The target is a bacterial acyl-CoA thioesterase: MRAAAATSRGTMDTSLHDLDLTSRESFSHWTPVTIRFSDQDPLGHVNNVAVAAYVESGRTMLIQQYLDPERYPHINFALVRLEIDYLSEFRYPGTVEVGGRILRLGTKSFTSGYGLFVGETCVATARSVNVFFDTERRQGIEPPGDIRARFEAALAAP

The starting design is an 87-residue minibinder: GATPQEQLQGMIDLLEDAVDDGEIDEEEAETITFESMMNIYGADPNDKEEVKEVLEAIKETFEDRDSDISDKWYAKIEEFLKEQLGQ

Predicted starting complex, target first:
């Protein structure tokens, strides 16, 4: 994993790919997730599967703000790739705060980034690649213009 | 539910949308596709015999061809066989 490496794959003008996901200041959207005792492995540290579930909670809550199920009940998103960097062990009890942010928007897809924090410590970061998905047509789509505009605004926000 | 072939087709279609947008490069797409093949067909990616059996079964599916992805991924599956099995 090249978490610290800058990428030049997309255009530099439209990407937050190099955003520091270990900084709370990178995020304005937060999802608190309670750490459960059963999330721990036998050695008493929260296991990797639980961390992925915390990311999924933050991802769902972040992206749902931009969808409009009353106007577009068939438009959703599908996960194509999830990358997680495990930076620090942590334990029950407590709360993981999952910061989330849209990092890039394509024609049918978008990338979002996450920072997971226990107190002041960033314990994990993640990136997900998602495709806008029409659940009736069962295929990837270009989002409607008003949905696209919401993602564009999210990407442009400071 | 969807058959393994239908699941694989659906994942490949989504992956191609992400590649076309530049969100995933082709090397990343190859890795994800291999992992999806192993997961959907229930093979241990560290067991070379299971990997070989799954890849050959998937390749035959593309050879029997009514699949929209057939020619592109037939060649790619041959590459996977060479790379994963040291051939």
């Amino acid at each position: 994993m090249r978490a610290a490496a800058a990428t030049s794959r997309g255009t530099m003008d439209t990407s937050l790919h190099d955003l520091d996901l270990t900084s709370r200041e990178s995020f304005s959207h937060w999802t608190p997730v309670t750490i459960r005792f059963s999330d721990q492995d036998p050695l008493g540290h929260v296991n990797n599967v639980a961390v992925a579930a915390y990311v999924e909670s933050g991802r769902t809550m972040l992206i749902q703000q931009y969808l409009d199920p009353e106007r577009y009940p068939h438009i959703n998103f599908a996960l194509v790739r999830l990358e997680i960097d495990y930076l620090s062990e942590f334990r029950y009890p407590g709360t993981v705060e999952v910061g989330g942010r849209i990092l890039r928007l394509g024609t049918k897809s978008f990338t979002s980034g996450y920072g997971l924090f226990v107190g002041e410590t960033c314990v994990a970061t993640a990136r997900s690649v998602n495709v806008f998905f029409d659940t009736e047509r069962r295929q990837g789509i270009e989002p409607p213009g008003d949905i696209r505009a919401r993602f564009e605004a999210a990407l442009a926000a400071p | 539910g969807a058959t393994p072939q239908e699941q694989l087709q659906g994942m490949i279609d989504l992956l191609e949308d992400a590649v076309d947008d530049g969100e995933i490069d082709e090397e990343e797409a190859e890795t994800i596709t291999f992992e999806s093949m192993m997961n959907i067909y229930g093979a241990d990616p560290n067991d070379k015999e299971e990997v070989k059996e799954v890849l050959e079964a998937i390749k035959e599916t593309f050879e029997d061809r009514d699949s929209d992805i057939s020619d592109k991924w037939y060649a790619k599956i041959e590459e996977f066989l060479k790379e994963q099995l040291g051939q």

The site is a stretch of target strands with a neighbouring loop. Target residues A78, V80, V129, V131 and F133 offer a hydrophobic surface, accompanied by the positively charged R81, R104 and K108. The binder meets it with its first two helices and the loop between them.

All structures here are computed, and every effect on binding is inferred from them rather than measured. Each mutant is compared with the template, the best design so far. Residues belong to the binder unless marked as the target's.

What is your call on G22->W, D25->Y and E28->N: keep, cut, or indifferent? Cut; predicted binding is far worse. In the template, E28 on the second helix forms a salt bridge with target R81, while in the loop G22 grazes target R104 and D25 has no lasting contact. The mutant cannot be placed reliably on the target. Losing the charge or crowding a flexible loop with aromatic rings could each be responsible.

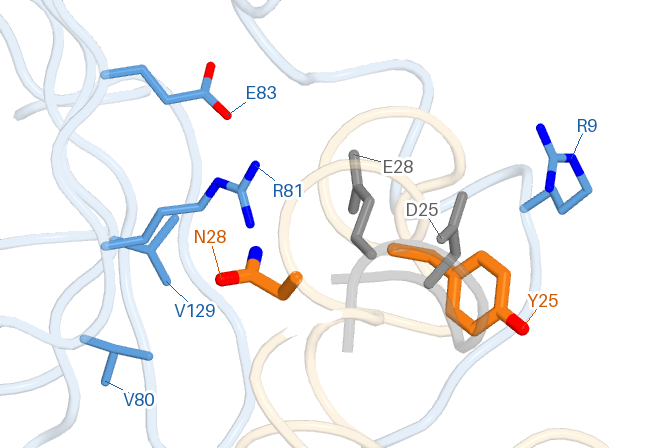
E28->N and D25->Y are shown with target V80, R81, E83 and V129, with old side chains in gray, new ones in orange and target residues in blue. In every panel, a dashed line is a polar contact in that particular model; the text follows the consensus of the predictions, so the two can differ.

What do L14->I and E28->D do to the interaction with the target? Nothing notable; the modelled interaction holds, and the template stays. On the first helix, isoleucine sits against target A78, V131 and F133 just as leucine does, and the shorter D28 still pairs with target R81. Both mutations preserve the local chemistry.

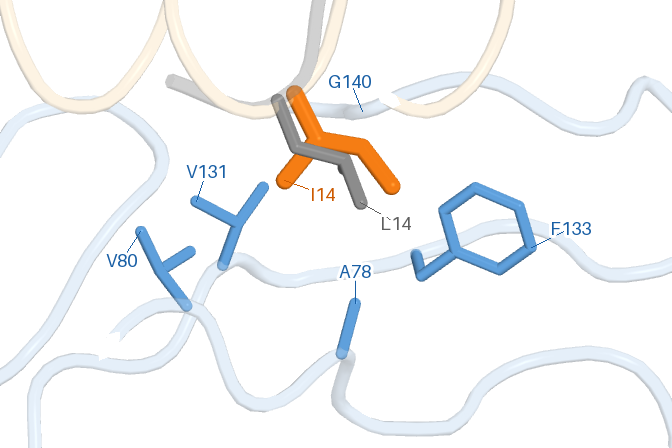
L14->I is shown with target A78, V80, V131 and F133.

Would the binder bind better or worse after L14->V and E28->D? Neither; binding is expected to be similar, so the template is unchanged. Valine no longer reaches target A78 but still touches target V131 and F133, and D28 keeps its salt bridge. A smaller hydrophobic side chain seems adequate in this setting.

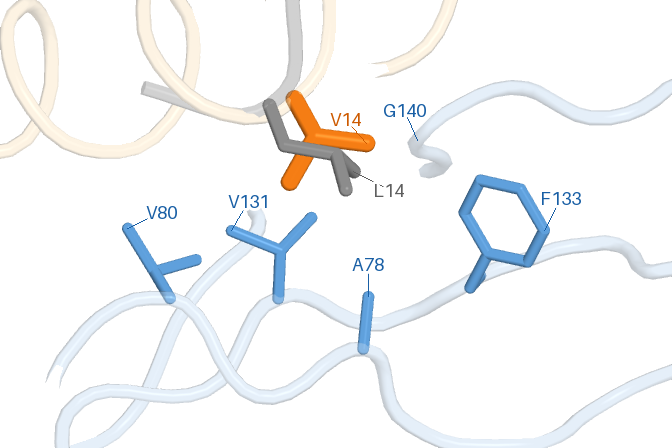
L14->V is shown with target A78, V80, V131 and F133.

Should I32->T and Y74->K go into the affinity-maturation round? Yes; they are predicted to boost binding, and both join the template. On the second helix, I32 merely rests against target R81, whereas threonine, also branched, offers that polar residue a hydrogen bond. Position 74, on the fourth helix, has no steady contact before or after. Elsewhere, L14 trades target A78 for target V80, E23 gains a hydrogen bond to the backbone of target T111, and E28 loses its salt bridge. T32 is the more obvious contributor, but the two mutations are not tested apart.

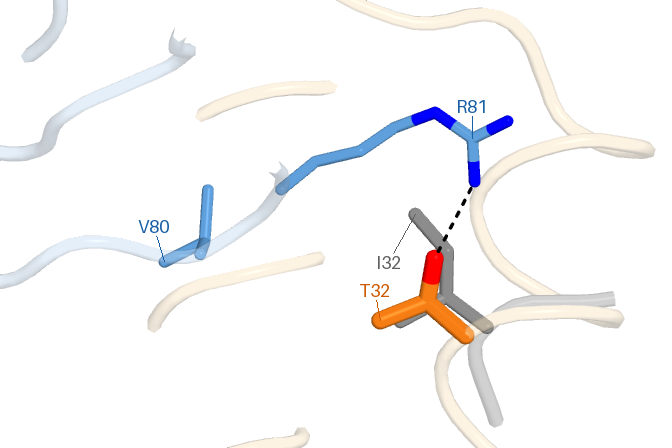
I32->T is shown with target V80 and R81.

Is complex formation favoured or disfavoured by D17->E, A18->F and D21->Y? Strongly disfavoured in the prediction, so none is kept. In the template's first helix, D17 forms a salt bridge with target K108, A18 lightly brushes the strands, and D21 hydrogen-bonds to the backbone of target T107, K108 and S109. No dependable arrangement emerges for the mutant. Tyrosine probably cannot reproduce that network, and phenylalanine may not fit, but the blame cannot be divided.

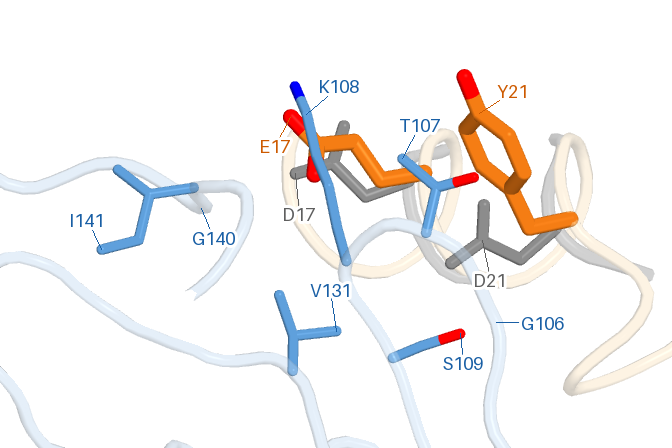
D21->Y and D17->E are shown with target G106, T107, K108 and S109, with the mutant laid onto the template's pose.

Do M11->I, D17->N and E28->N damage binding to the target? They do; predicted binding suffers badly, and the template stays. Beforehand, M11 touches target V80, D17 pairs with target K108, and E28 lies against target R81. The mutant's position is too uncertain to assign contacts. Removing two negative charges that face positive residues is a plausible cause, though the branched I11 could also matter.

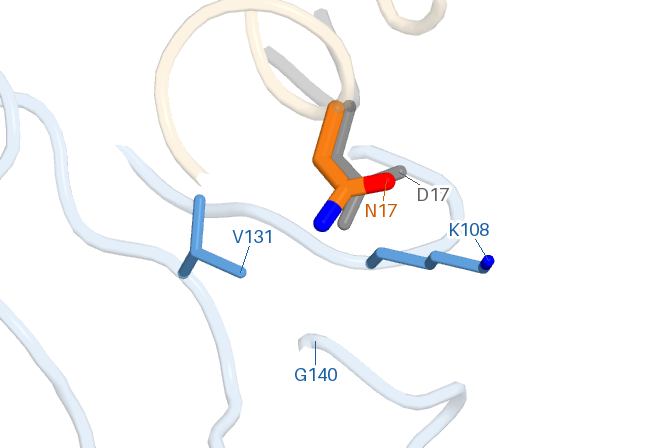
D17->N is shown with target K108, V131 and G140.

Keep, cut, or indifferent: what about L14->V with I24->L? Cut; computed binding worsens sharply. The template's L14 covers target V80, V131 and F133, and I24 in the loop touches target V129, but the mutant finds no convincing fit. Since V14 is tolerated in an earlier mutant, suspicion falls on the altered shape at position 24, although the template has changed since then and the combination may be at fault.

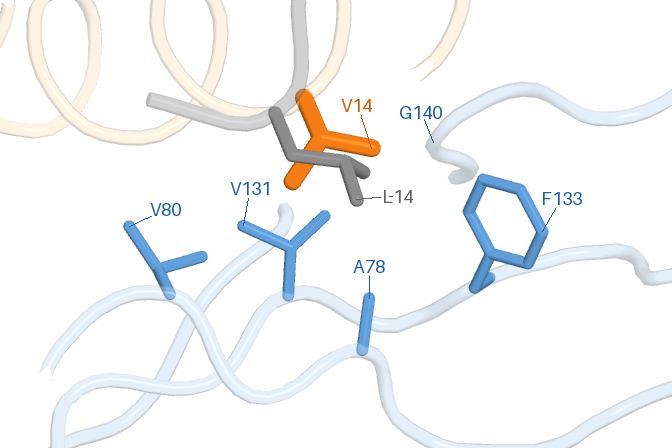
L14->V is shown with target V80, V131 and F133.

What does G10->I do to the interaction? It tightens the modelled interaction and is carried forward. Glycine has no side chain to offer and makes no lasting contact, whereas isoleucine reaches from the first helix to target F133 and R138. D17 loses its contact with target V131. The gain probably comes from extending the nonpolar packing, and replacing glycine may also steady the helix.

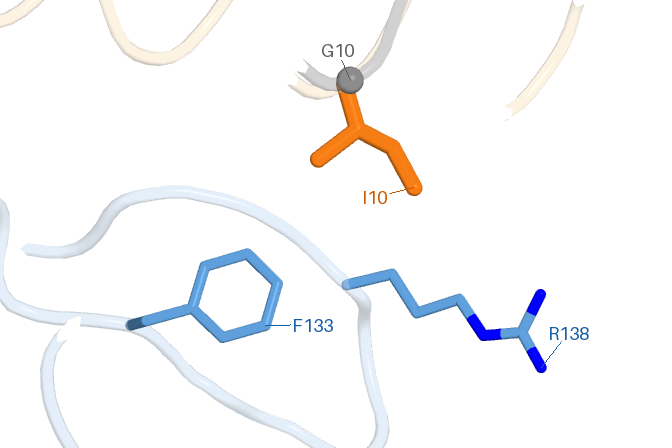
G10->I is shown with target F133 and R138.

Would binding be better or worse after I10->W and D21->L? Much worse, according to the prediction, so the template stands. The binder adopts a different pose. W10 spreads over target A78, V80, V131 and F133 and leaves target R138, while L21 touches only target R104. Leucine's side chain cannot form the hydrogen bonds that aspartate makes with the target loop. Their loss, the bulk of tryptophan, or both may drive the shift.

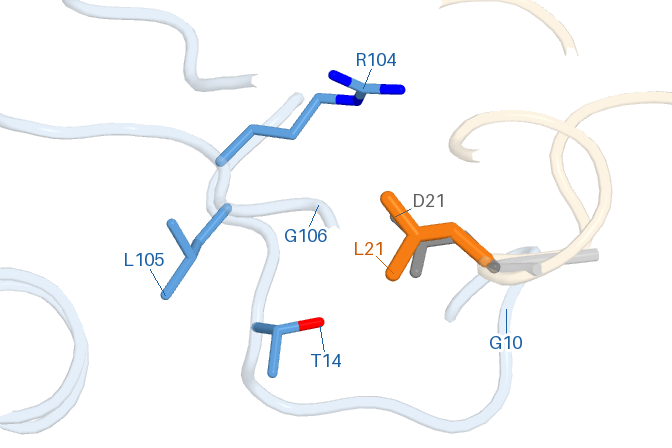
D21->L is shown with target R104, L105 and G106, with the old binder laid onto the new pose.

Should L14->Q go forward into affinity maturation? No; it is predicted to undermine binding severely. Glutamine still touches target V131 and F133 but loses target V80, as does M11, and E23 loses its bond to the backbone of target T111. The likely problem is a polar amide on a hydrophobic patch, where it gives up water without finding good partners.

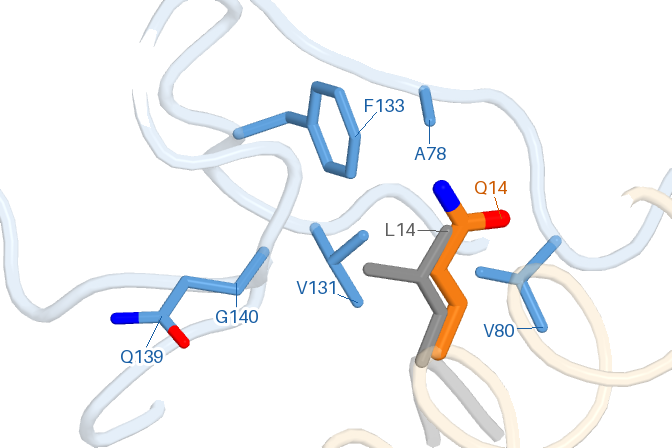
L14->Q is shown with target A78, V80, V131 and F133.

Do L14->T and E28->N favour or disfavour complex formation? They disfavour it in the model and are dropped. T14 keeps target V131 and F133 but loses target V80, and the same M11 and E23 contacts disappear again. N28 no longer packs against target R81, making a backbone hydrogen bond to it instead, and removes a negative charge near target E83. New contacts, including a salt bridge from E6 to target R138, do not compensate. Polarity at position 14 is again a suspect, though N28 may share the blame.

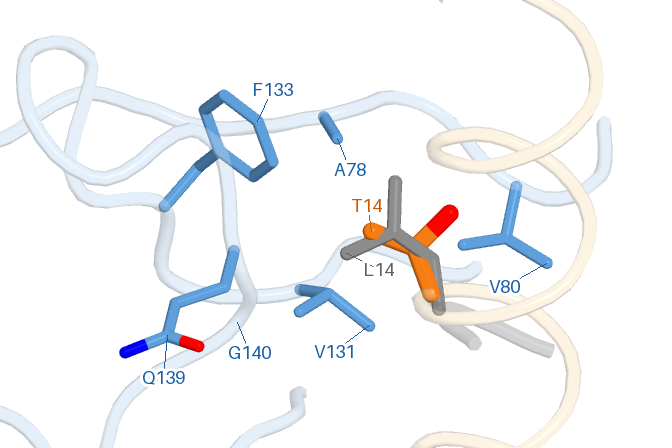
L14->T is shown with target A78, V80, V131 and F133.

Is binding damaged by A2->L and E23->A? It isn't; predicted binding improves, and this mutant becomes the template. Near the start of the chain, L2 lies against target R138, which alanine only grazes. In the loop, A23 keeps just faint contacts, giving up glutamate's salt bridge with target R104 and hydrogen bonds to target S109 and T111. Those bonds may barely repay the cost of burying a charge, or the gain from L2 may outweigh their loss.

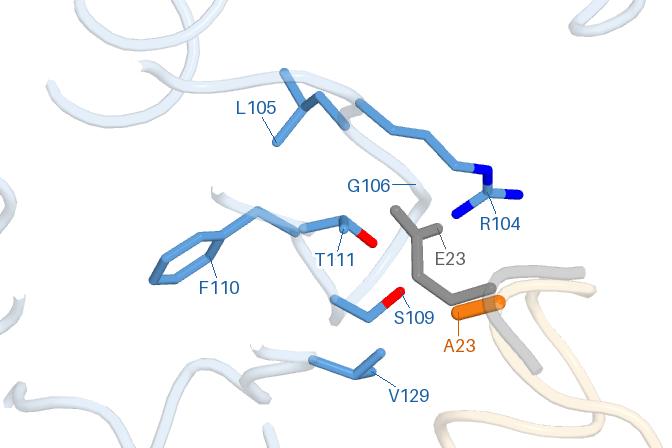
E23->A is shown with target R104, S109, T111 and V129.

What is your call on E28->Q, I58->V and T61->V: keep, cut, or indifferent? Keep; computed binding improves, and all three enter the template. Q28 retains glutamate's packing and backbone hydrogen bond with target R81, and replaces a like-charge encounter with target E83 by a hydrogen bond. Meanwhile D17 regains target V131, and M11 and L14 lose target V80. Relief of repulsion is an attractive explanation, but the two third-helix mutations, though without steady target contacts, could act through the fold.

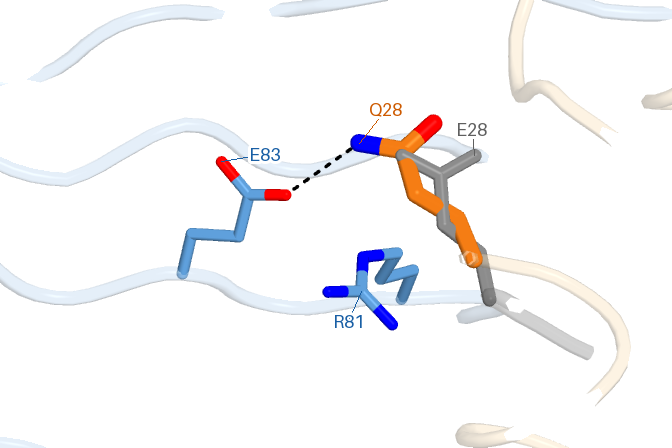
E28->Q is shown with target R81 and E83.

What does T32->S do to the interaction with the target? It loosens the predicted interaction, so T32 stays. Both side chains hydrogen-bond to target R81, so the contacts do not explain the difference. Threonine's extra methyl group may help hold the hydroxyl in position.

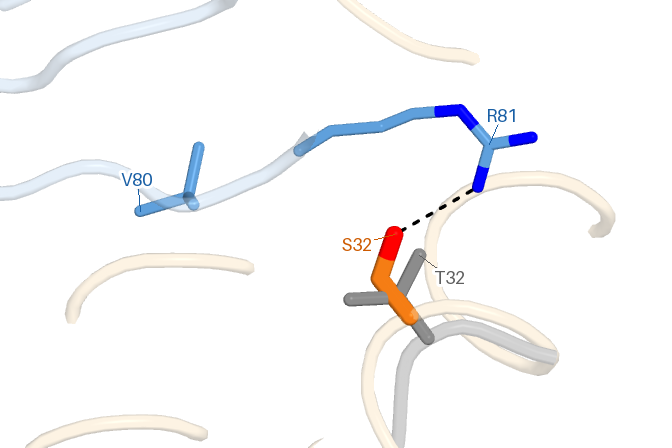
T32->S is shown with target V80 and R81.

Would the binder bind better or worse after Y41->L? Far worse, as modelled, and the template keeps Y41. Neither side chain at this second-helix position steadily touches the target, leaving the drop unexplained by contacts. Tyrosine may support the binder's own fold.

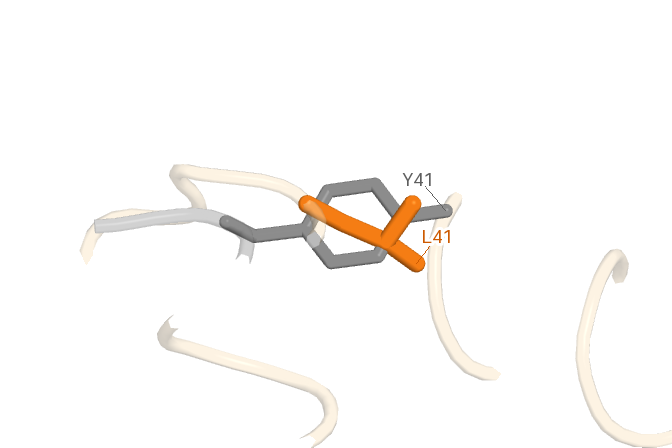
Y41->L is shown with no target residue close enough to draw.

Should E56->K go into the affinity-maturation round? No; it is expected to weaken binding. This third-helix position makes no lasting target contact in either form, and E6 even gains a salt bridge with target R138, so the contacts give no reason. The charge reversal might disturb the binder internally or reduce its attraction to a positive site.

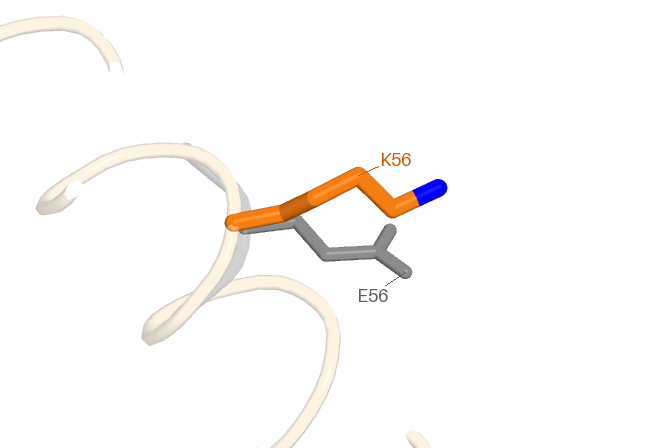
E56->K is shown with no target residue near enough to appear.

Is complex formation favoured or disfavoured by E26->A and N46->S? Neither; predicted formation is essentially unaffected, and the template is retained. Position 26 on the second helix and position 46 in a loop lack steady target contacts both before and after.

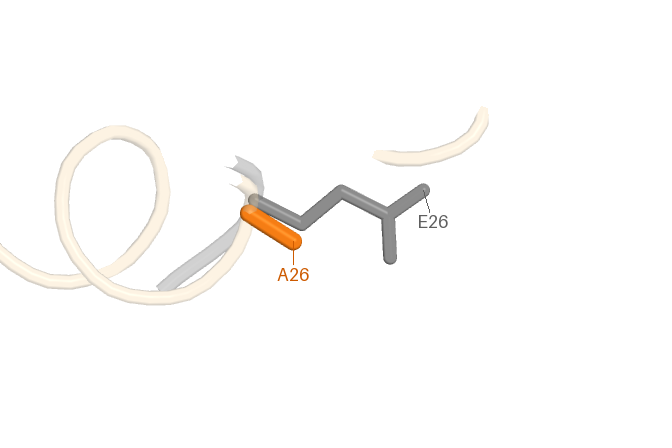
E26->A is shown with no target residue close enough to draw.

The best design overall carries A2->L, G10->I, E23->A, E28->Q, I32->T, I58->V, T61->V and Y74->K, and is predicted to bind far better than the start, with a confidently modelled interface: GLTPQEQLQIMIDLLEDAVDDGAIDEEQAETTTFESMMNIYGADPNDKEEVKEVLEAVKEVFEDRDSDISDKWKAKIEEFLKEQLGQ

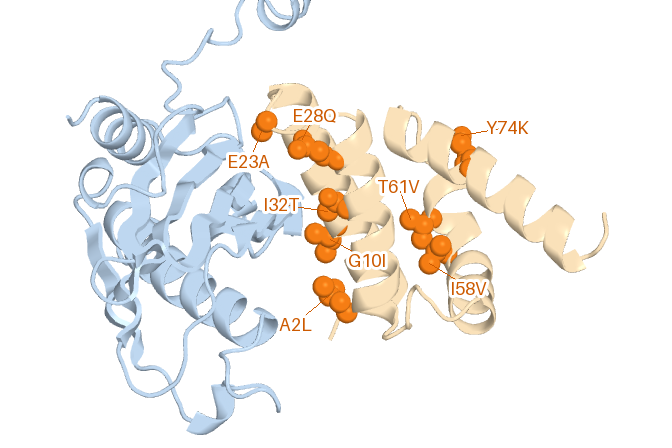
The whole final complex is shown with the target in pale blue, the binder in pale orange and the side chains that differ from the start as orange spheres.

Against this target, the predictions favour a first helix with a hydrophobic face: I10 on target F133 and R138, an aliphatic residue at position 14 on target V131 and F133, and L15 on target V80. L2 and I24 extend that packing to target R138 and V129. The favoured designs also retain two aspartates, D17 to pair with target K108 and D21 to hydrogen-bond along the backbone of target T107 to S109. On the second helix, neutral polar residues appear to suit the oppositely charged target R81 and E83, with Q28 engaging both and T31 and T32 bonding to the arginine.

The predictions argue against a polar residue at position 14, serine at 32, leucine at 41 and lysine at 56, even though the last two make no steady contact with the target. With less certainty, because the mutations come in groups, they also discourage replacing D17 or D21, putting asparagine at 28, and crowding or reshaping the loop between the first two helices.